Researcher: An arginine projects from a helix of our target, an ABM domain-containing protein from Alphaproteobacteria, and a nanobody binder sits over it.

The target sequence is: MIARIWRAAAARDKAALYQHHFATRVVPHLEAIDGFSGASLLRREVEGGTEVLALTLWQGLDSIRAFTGPDPDKAVVDPEAQAMLTAFDATAANYEVVVDIRQNVRGAVAAPQVERST

The starting binder is: QLQLVESGGGLVQPGGSLRLSCEASGFTASDYINYWYRQAPGKQRELVAFITTKGVIWYADSVKGRFTISRDNAKNTVYLQMNSLRPEDTAIYYCVTSRFRGGNFEEYWGKGTPVTVSS

Here is the predicted structure of the unmutated complex.
């Protein structure tokens, strides 16, 4: 399993707009790729705005290359996202997950509701 | 040539229904995320609904329970069934399709179909 980490920044009044964009535009595209395993968008307030990290999980580098093309370290940032951000990294870091332990977490913020069509 | 053609818009009274169609040509609609957007005069574009390549569906809170998105793969067509229409649903409705592939973002917009809800 590979964890992919990408960093960006938004103005404080644009951070919620980017969060909505990530959940409704970015995540659905990632879910269409075989080997995509999950996503978390992390945020913190910093001097000058809001820093965000996109943490995505993938079965392997080949799955990431289906998203990025030949260079798995290249960031893929759609034009609408670029308009919401004050800065973003041109690359993302890919890490092998060597220990992965999770416990039940109560009170987590729910993602937008989705229904499966049949 | 990749194209999206919307149809089914028009004038309807409050409480009425319309079914919008979006026919894709030059590509397979189910290989992309299919979106409906709307834009009223003087307002920002609003995401209404989407259906993913795997059939996962999302609705904006403003339309949930009244609108239904669906896809007919045999006809290569995406639908938006709009029920219990309100004056605030008046807008131009756009069919949009997109995907990330090979490091590229692909996005295509239809020309839009106007919907007017008025008594």
């Amino acid at each position: 399993m590979i964890a992919r980490i990408w960093r960006a920044a938004a103005a404080r009044d644009k951070a919620a707009l980017y969060q909505h964009h990530f959940a409704t535009r970015v995540v659905p595209h990632l879910e269409a790729i075989d080997g995509f395993s999950g996503a978390s968008l992390l945020r913190r307030e910093v001097e000058g705005g809001t820093e965000v990290l996109a943490l995505t999980l993938w079965q392997g580098l080949d799955s990431i290359r289906a998203f990025t093309g030949p260079d798995p370290d290249k960031a893929v940032v759609d034009p609408e996202a670029q308009a919401m951000l004050t800065a973003f990294d041109a690359t993302a870091a890919n890490y092998e997950v060597v220990v992965d332990i999770r416990q039940n977490v109560r009170g987590a913020v729910a993602a937008p509701q989705v229904e499966r069509s049949t | 040539q990749l194209q999206l053609v919307e149809s089914g818009g028009g004038l309807v009274q409050p409480g009425g229904s319309l079914r919008l169609s979006c026919e894709a040509s030059g590509f397979t609609a189910s290989d992309y995320i299919n979106y409906w957007y709307r834009q009223a005069p003087g307002k920002q574009r609003e995401l209404v609904a989407f259906i993913t390549t795997k059939g996962v569906i999302w609705y904006a809170d403003s339309v949930k329970g009244r609108f239904t998105i669906s896809r007919d793969n045999a006809k290569n067509t995406v639908y938006l069934q709009m029920n219990s229409l309100r004056p605030e649903d008046t807008a131009i409705y756009y069919c949009v399709t997109s995907r990330f592939r090979g490091g590229n973002f692909e996005e295509y917009w239809g020309k839009g179909t106007p919907v007017t809800v008025s008594s």

Modeller: That arginine is R25, and the binder also covers nearby target residues T24, P28 and H29. Every structure and binding outcome here is a computed prediction, not a measurement. Each candidate is made from, and compared with, the best design so far, called the reference.

Researcher: In CDR1, I33 rests on target P28 and H29. Is binding diminished by changing I to H at position 33?

Modeller: Yes, predicted binding is diminished, and no reliable pose emerges. A polar ring probably suits this patch less than a branched hydrocarbon does.

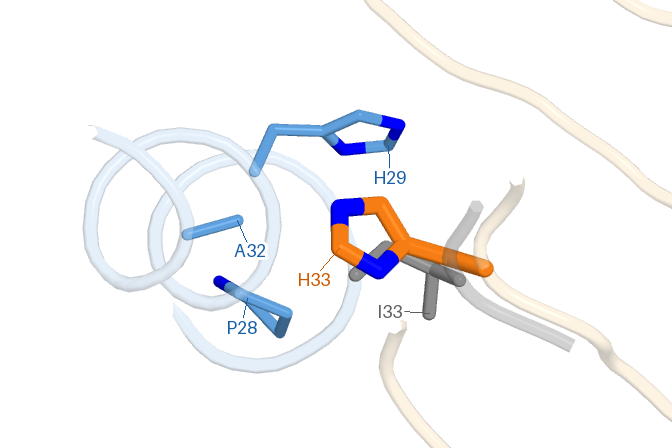
I to H at position 33 beside target P28, H29 and A32, with the old side chain gray, the new one orange and target residues blue. Throughout, dashed lines are the polar contacts of just the one model drawn; the description keeps to bonds found in a majority of the models.

Researcher: In CDR3, G103 shares a backbone hydrogen bond with target F67. Say whether G to Y at position 103 raises binding.

Modeller: It doesn't; it lowers predicted binding. The pose is uncertain, but such a close backbone approach may leave little room for a side chain.

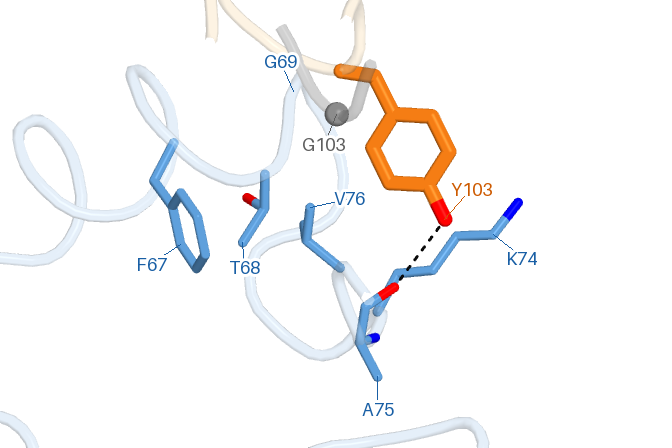
G to Y at position 103, near target F67, T68 and V76.

Researcher: Its neighbour G102 bonds backbone to backbone with target A66. Does G to F at position 102 strengthen binding?

Modeller: No, modelled binding stays about the same, so glycine stays. Phenylalanine keeps the bond and leans on A66, while binder W58 loses target V114. There seems to be room here, but little to gain.

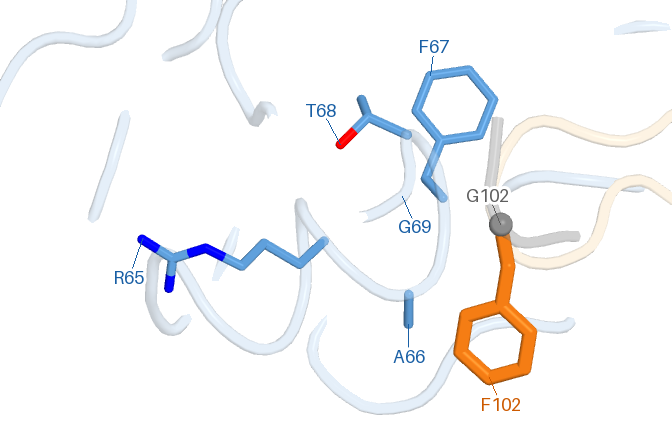
G to F at position 102, near target R65, A66 and F67.

Researcher: Back at the glycine bonded to target F67, does G to L at position 103 weaken or strengthen binding?

Modeller: It greatly weakens predicted binding, leaving no dependable pose. Both leucine and tyrosine fall short, suggesting that the loop needs glycine's small size or backbone freedom.

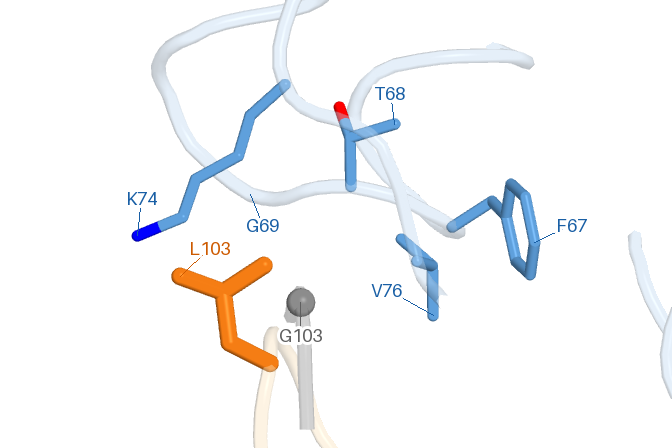
G to L at position 103, near target F67, G69 and V76.

Researcher: R99 in CDR3 only grazes target H29. If built, would a candidate with R to Q at position 99 beat the reference?

Modeller: Probably not; it is predicted to fall short. Its placement is unresolved, and arginine's faint contact doesn't explain the loss.

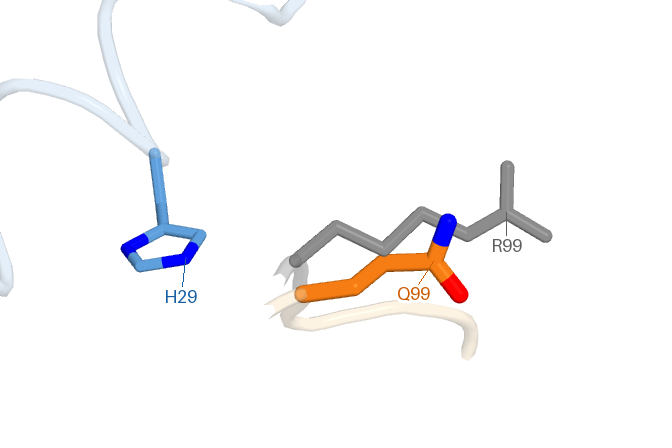
R to Q at position 99, near target H29.

Researcher: F100 in CDR3 lies against target H29, F67 and V76. Is binding diminished by F to L at position 100?

Modeller: No, predicted binding is enhanced, and this becomes the reference. Leucine keeps H29 and F67, binder F105 takes over V76, and binder Y35 loses H29. A smaller hydrophobic side chain may let the loop settle better.

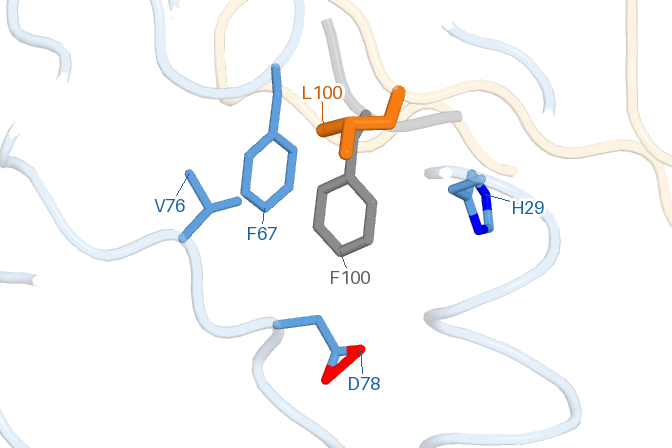
F to L at position 100, near target H29, F67 and V76.

Researcher: K54 in CDR2 rests on target E31 and hydrogen-bonds to its backbone. Say whether K to Q at position 54 raises binding.

Modeller: It doesn't; computed binding is flat, and lysine stays. Glutamine hardly reaches E31, and target V76 passes from binder F105 to L100. Lysine's contacts appear dispensable in this setting.

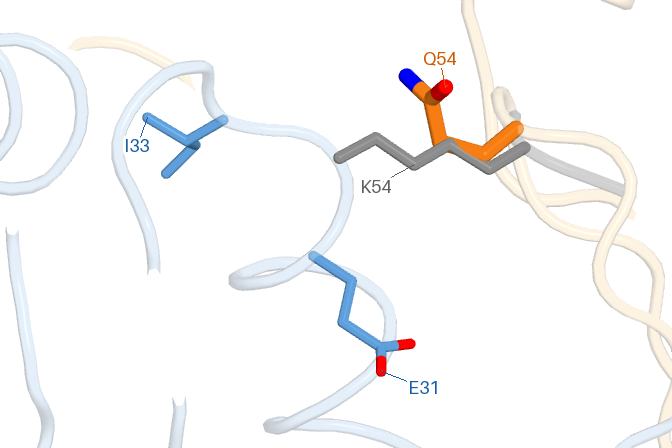
K to Q at position 54, near target E31 and I33.

Researcher: E107 in CDR3 forms a salt bridge with target R25. Does E to W at position 107 strengthen binding?

Modeller: No, predicted binding gets much weaker, with no trustworthy pose. A bulky neutral ring presumably deprives the arginine of its countercharge.

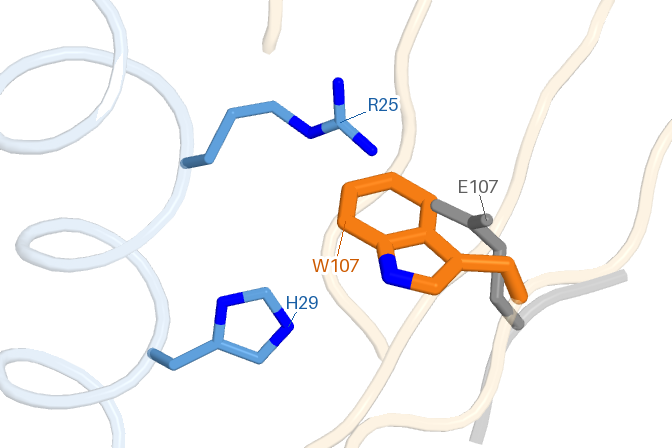
E to W at position 107, near target R25 and H29.

Researcher: V56 in CDR2 has no consistent target contact in the reference. Does V to T at position 56 weaken or strengthen binding?

Modeller: It strengthens modelled binding and is carried forward. Threonine just brushes target E31. A hydroxyl may suit that acidic neighbour better than a methyl, though so light a contact is thin evidence.

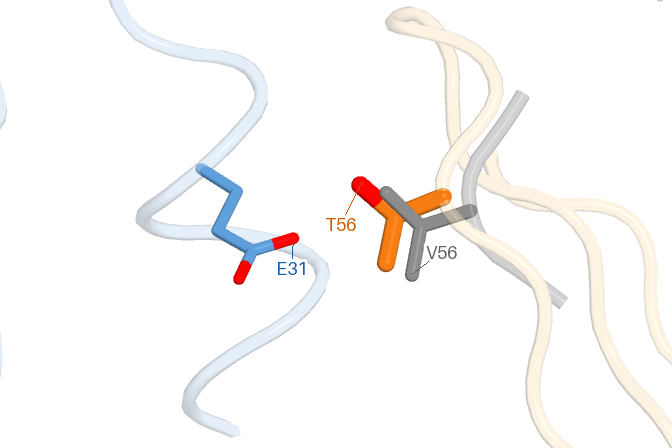
V to T at position 56, near target E31.

Researcher: Binder K54 now touches target E31 and A32, bonds to E31's backbone and forms a salt bridge with target D34. Would K to Y at position 54 beat the reference?

Modeller: Probably not; it is expected to bind less well. Tyrosine lies on E31 and hydrogen-bonds to D34, and binder G102 regains its bond to target A66. Lost charge may matter, but neutral glutamine is tolerated in the earlier reference, so the ring's bulk is also suspect.

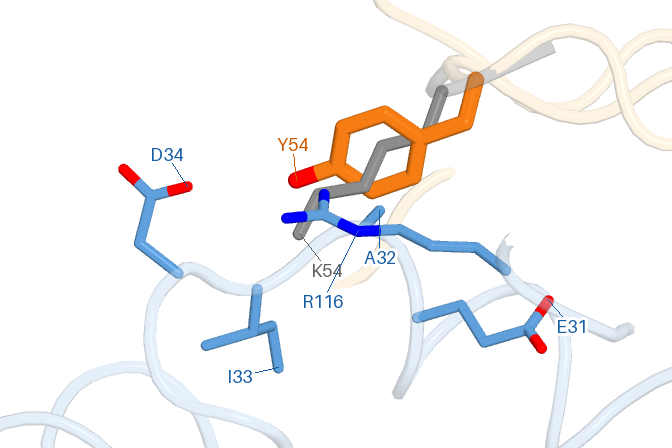
K to Y at position 54, near target E31, A32 and D34.

Researcher: Binder R99 still only skims target H29. Is binding diminished by R to P at position 99?

Modeller: Yes, sharply diminished in the prediction, and the pose is undetermined. Since glutamine also loses, arginine may support the shape of CDR3, which proline's constrained backbone would disturb further.

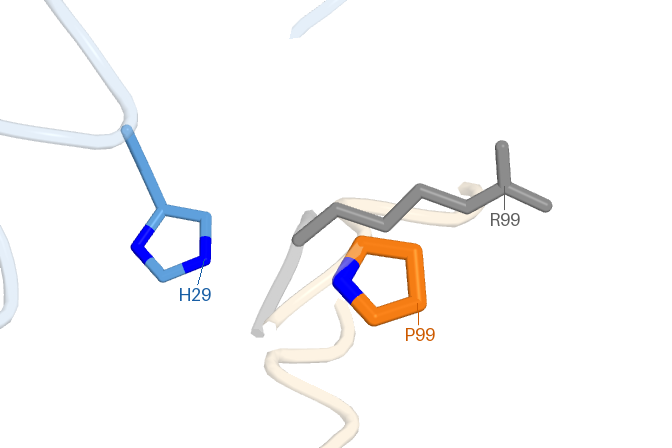
R to P at position 99, near target H29.

Researcher: F50 in CDR2 covers target T24 and P28. Say whether F to L at position 50 raises binding.

Modeller: It doesn't; predicted binding is level, so phenylalanine remains. Leucine covers the same pair, and binder G102 picks up its backbone bond to target A66. Either hydrophobic side chain seems adequate.

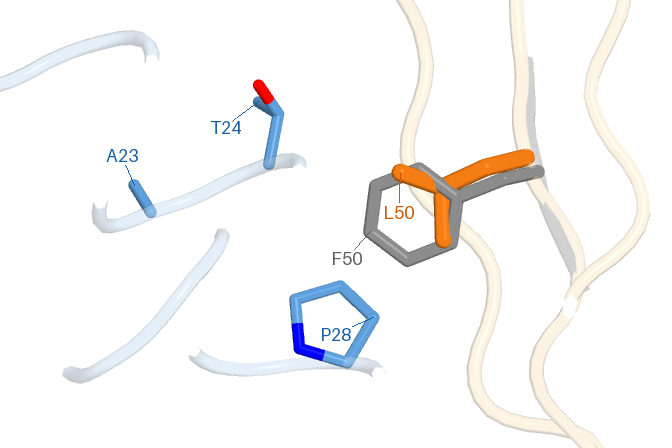
F to L at position 50, near target A23, T24 and P28.

Researcher: T53 in CDR2 sits against target A32. Does T to D at position 53 strengthen binding?

Modeller: No, computed binding gets weaker. Aspartate scarcely meets A32, and among several rearrangements, binder F105 loses target H29 and D78. A carboxylate is probably a poor partner for an alanine flanked by target E31 and D34.

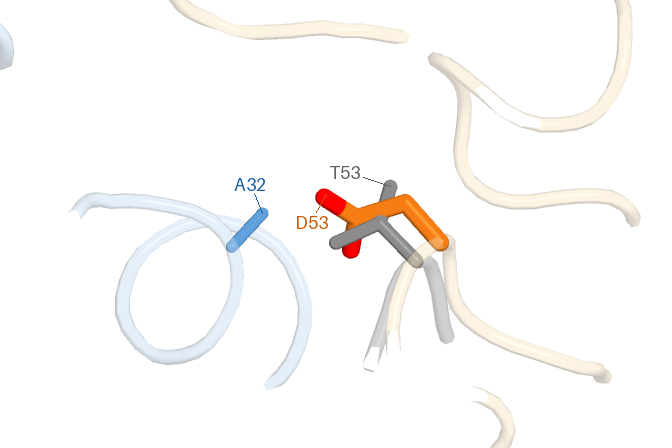
T to D at position 53, near target A32.

Researcher: Binder E107 still pairs with target R25. Assuming it were built, would E to D at position 107 beat the reference?

Modeller: Most likely, yes; predicted binding improves, making this the reference. The salt bridge persists, binder Y35 regains target H29, and binder T52 engages target E31. Hydrogen bonds from binder Y37 to target R25 and binder G103 to target F67 disappear. The shorter acid may seat the binder better while preserving the charge pair.

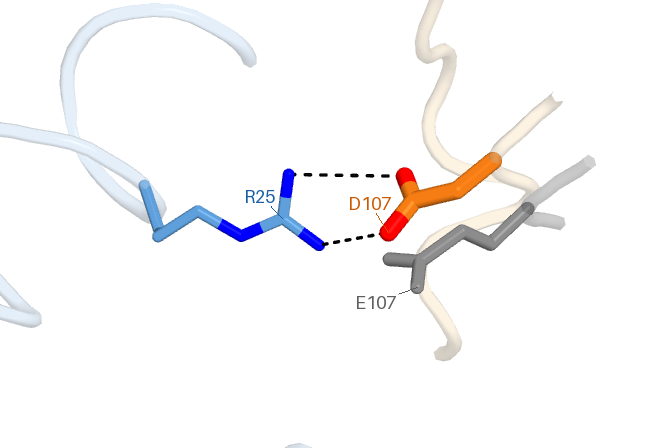
E to D at position 107, near target R25.

Researcher: T52 in CDR2 touches target P28 and E31, hydrogen-bonding to the latter. Does T to K at position 52 weaken or strengthen binding?

Modeller: It weakens predicted binding severely. Lysine keeps P28 and forms a salt bridge with E31, but the binder shifts. Its Y35 loses target H29, its T53 loses target A32, and its K54 loses the bond to E31's backbone. The long side chain probably disrupts more than its charge repays.

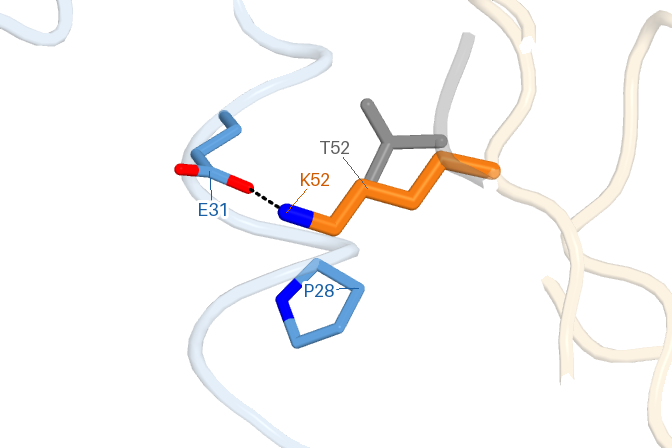
T to K at position 52, near target P28 and E31.

Researcher: In the reference, binder T53 still rests on target A32. Is binding diminished by T to V at position 53?

Modeller: No, modelled binding is about the same, and threonine stays. Valine keeps the A32 contact. Together with aspartate's result, this suggests that a compact, uncharged shape matters more than the hydroxyl.

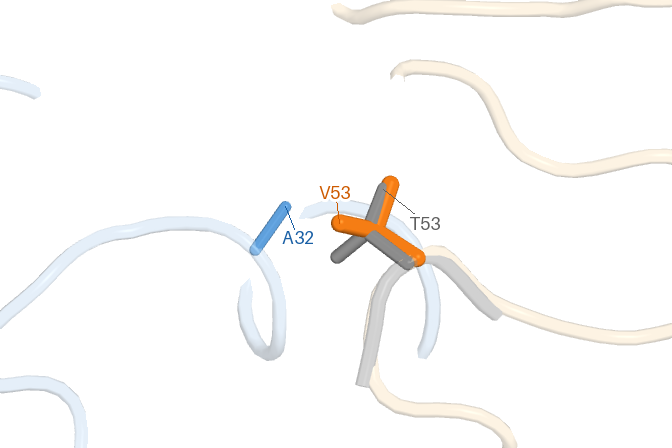
T to V at position 53, near target A32.

Researcher: Which design is best overall?

Modeller: The one combining F to L at position 100, V to T at position 56 and E to D at position 107. It is predicted to bind far better than the start, with a confidently modelled interface.

Its sequence is: QLQLVESGGGLVQPGGSLRLSCEASGFTASDYINYWYRQAPGKQRELVAFITTKGTIWYADSVKGRFTISRDNAKNTVYLQMNSLRPEDTAIYYCVTSRLRGGNFEDYWGKGTPVTVSS

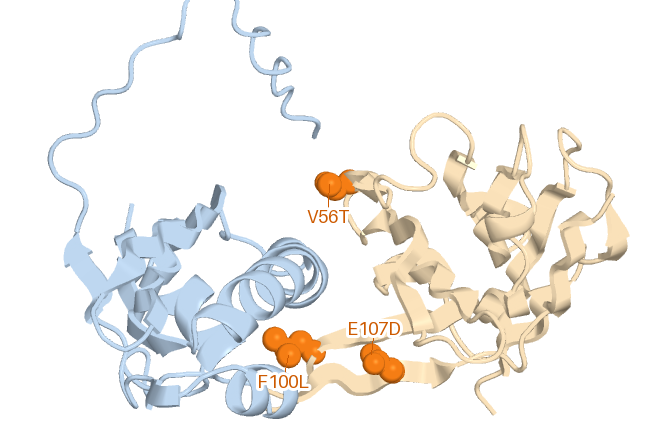
The whole final complex, with the target pale blue, the binder pale orange and side chains that differ from the start as orange spheres.

Researcher: What does this target want from a binder?

Modeller: The predictions favor an acid at binder position 107 facing target R25, preferably aspartate. They also favor hydrophobic cover: I33 on target P28 and H29, phenylalanine or leucine at 50 on target T24 and P28, and leucine at 100 on target H29 and F67. Binder Y35, W58 and F105 add aromatic contacts along the helix, though no candidate tests them.

Around target E31, A32 and D34, the predictions favor threonines at binder positions 52 and 56, both hydrogen-bonded to E31 in the final design, threonine or valine at 53, and lysine or perhaps glutamine at 54. In CDR3, they favor keeping R99 and G103. They argue against histidine at 33, lysine at 52, aspartate at 53 and large rings at 54 or 107, even where a change offers a new salt bridge or hydrogen bond.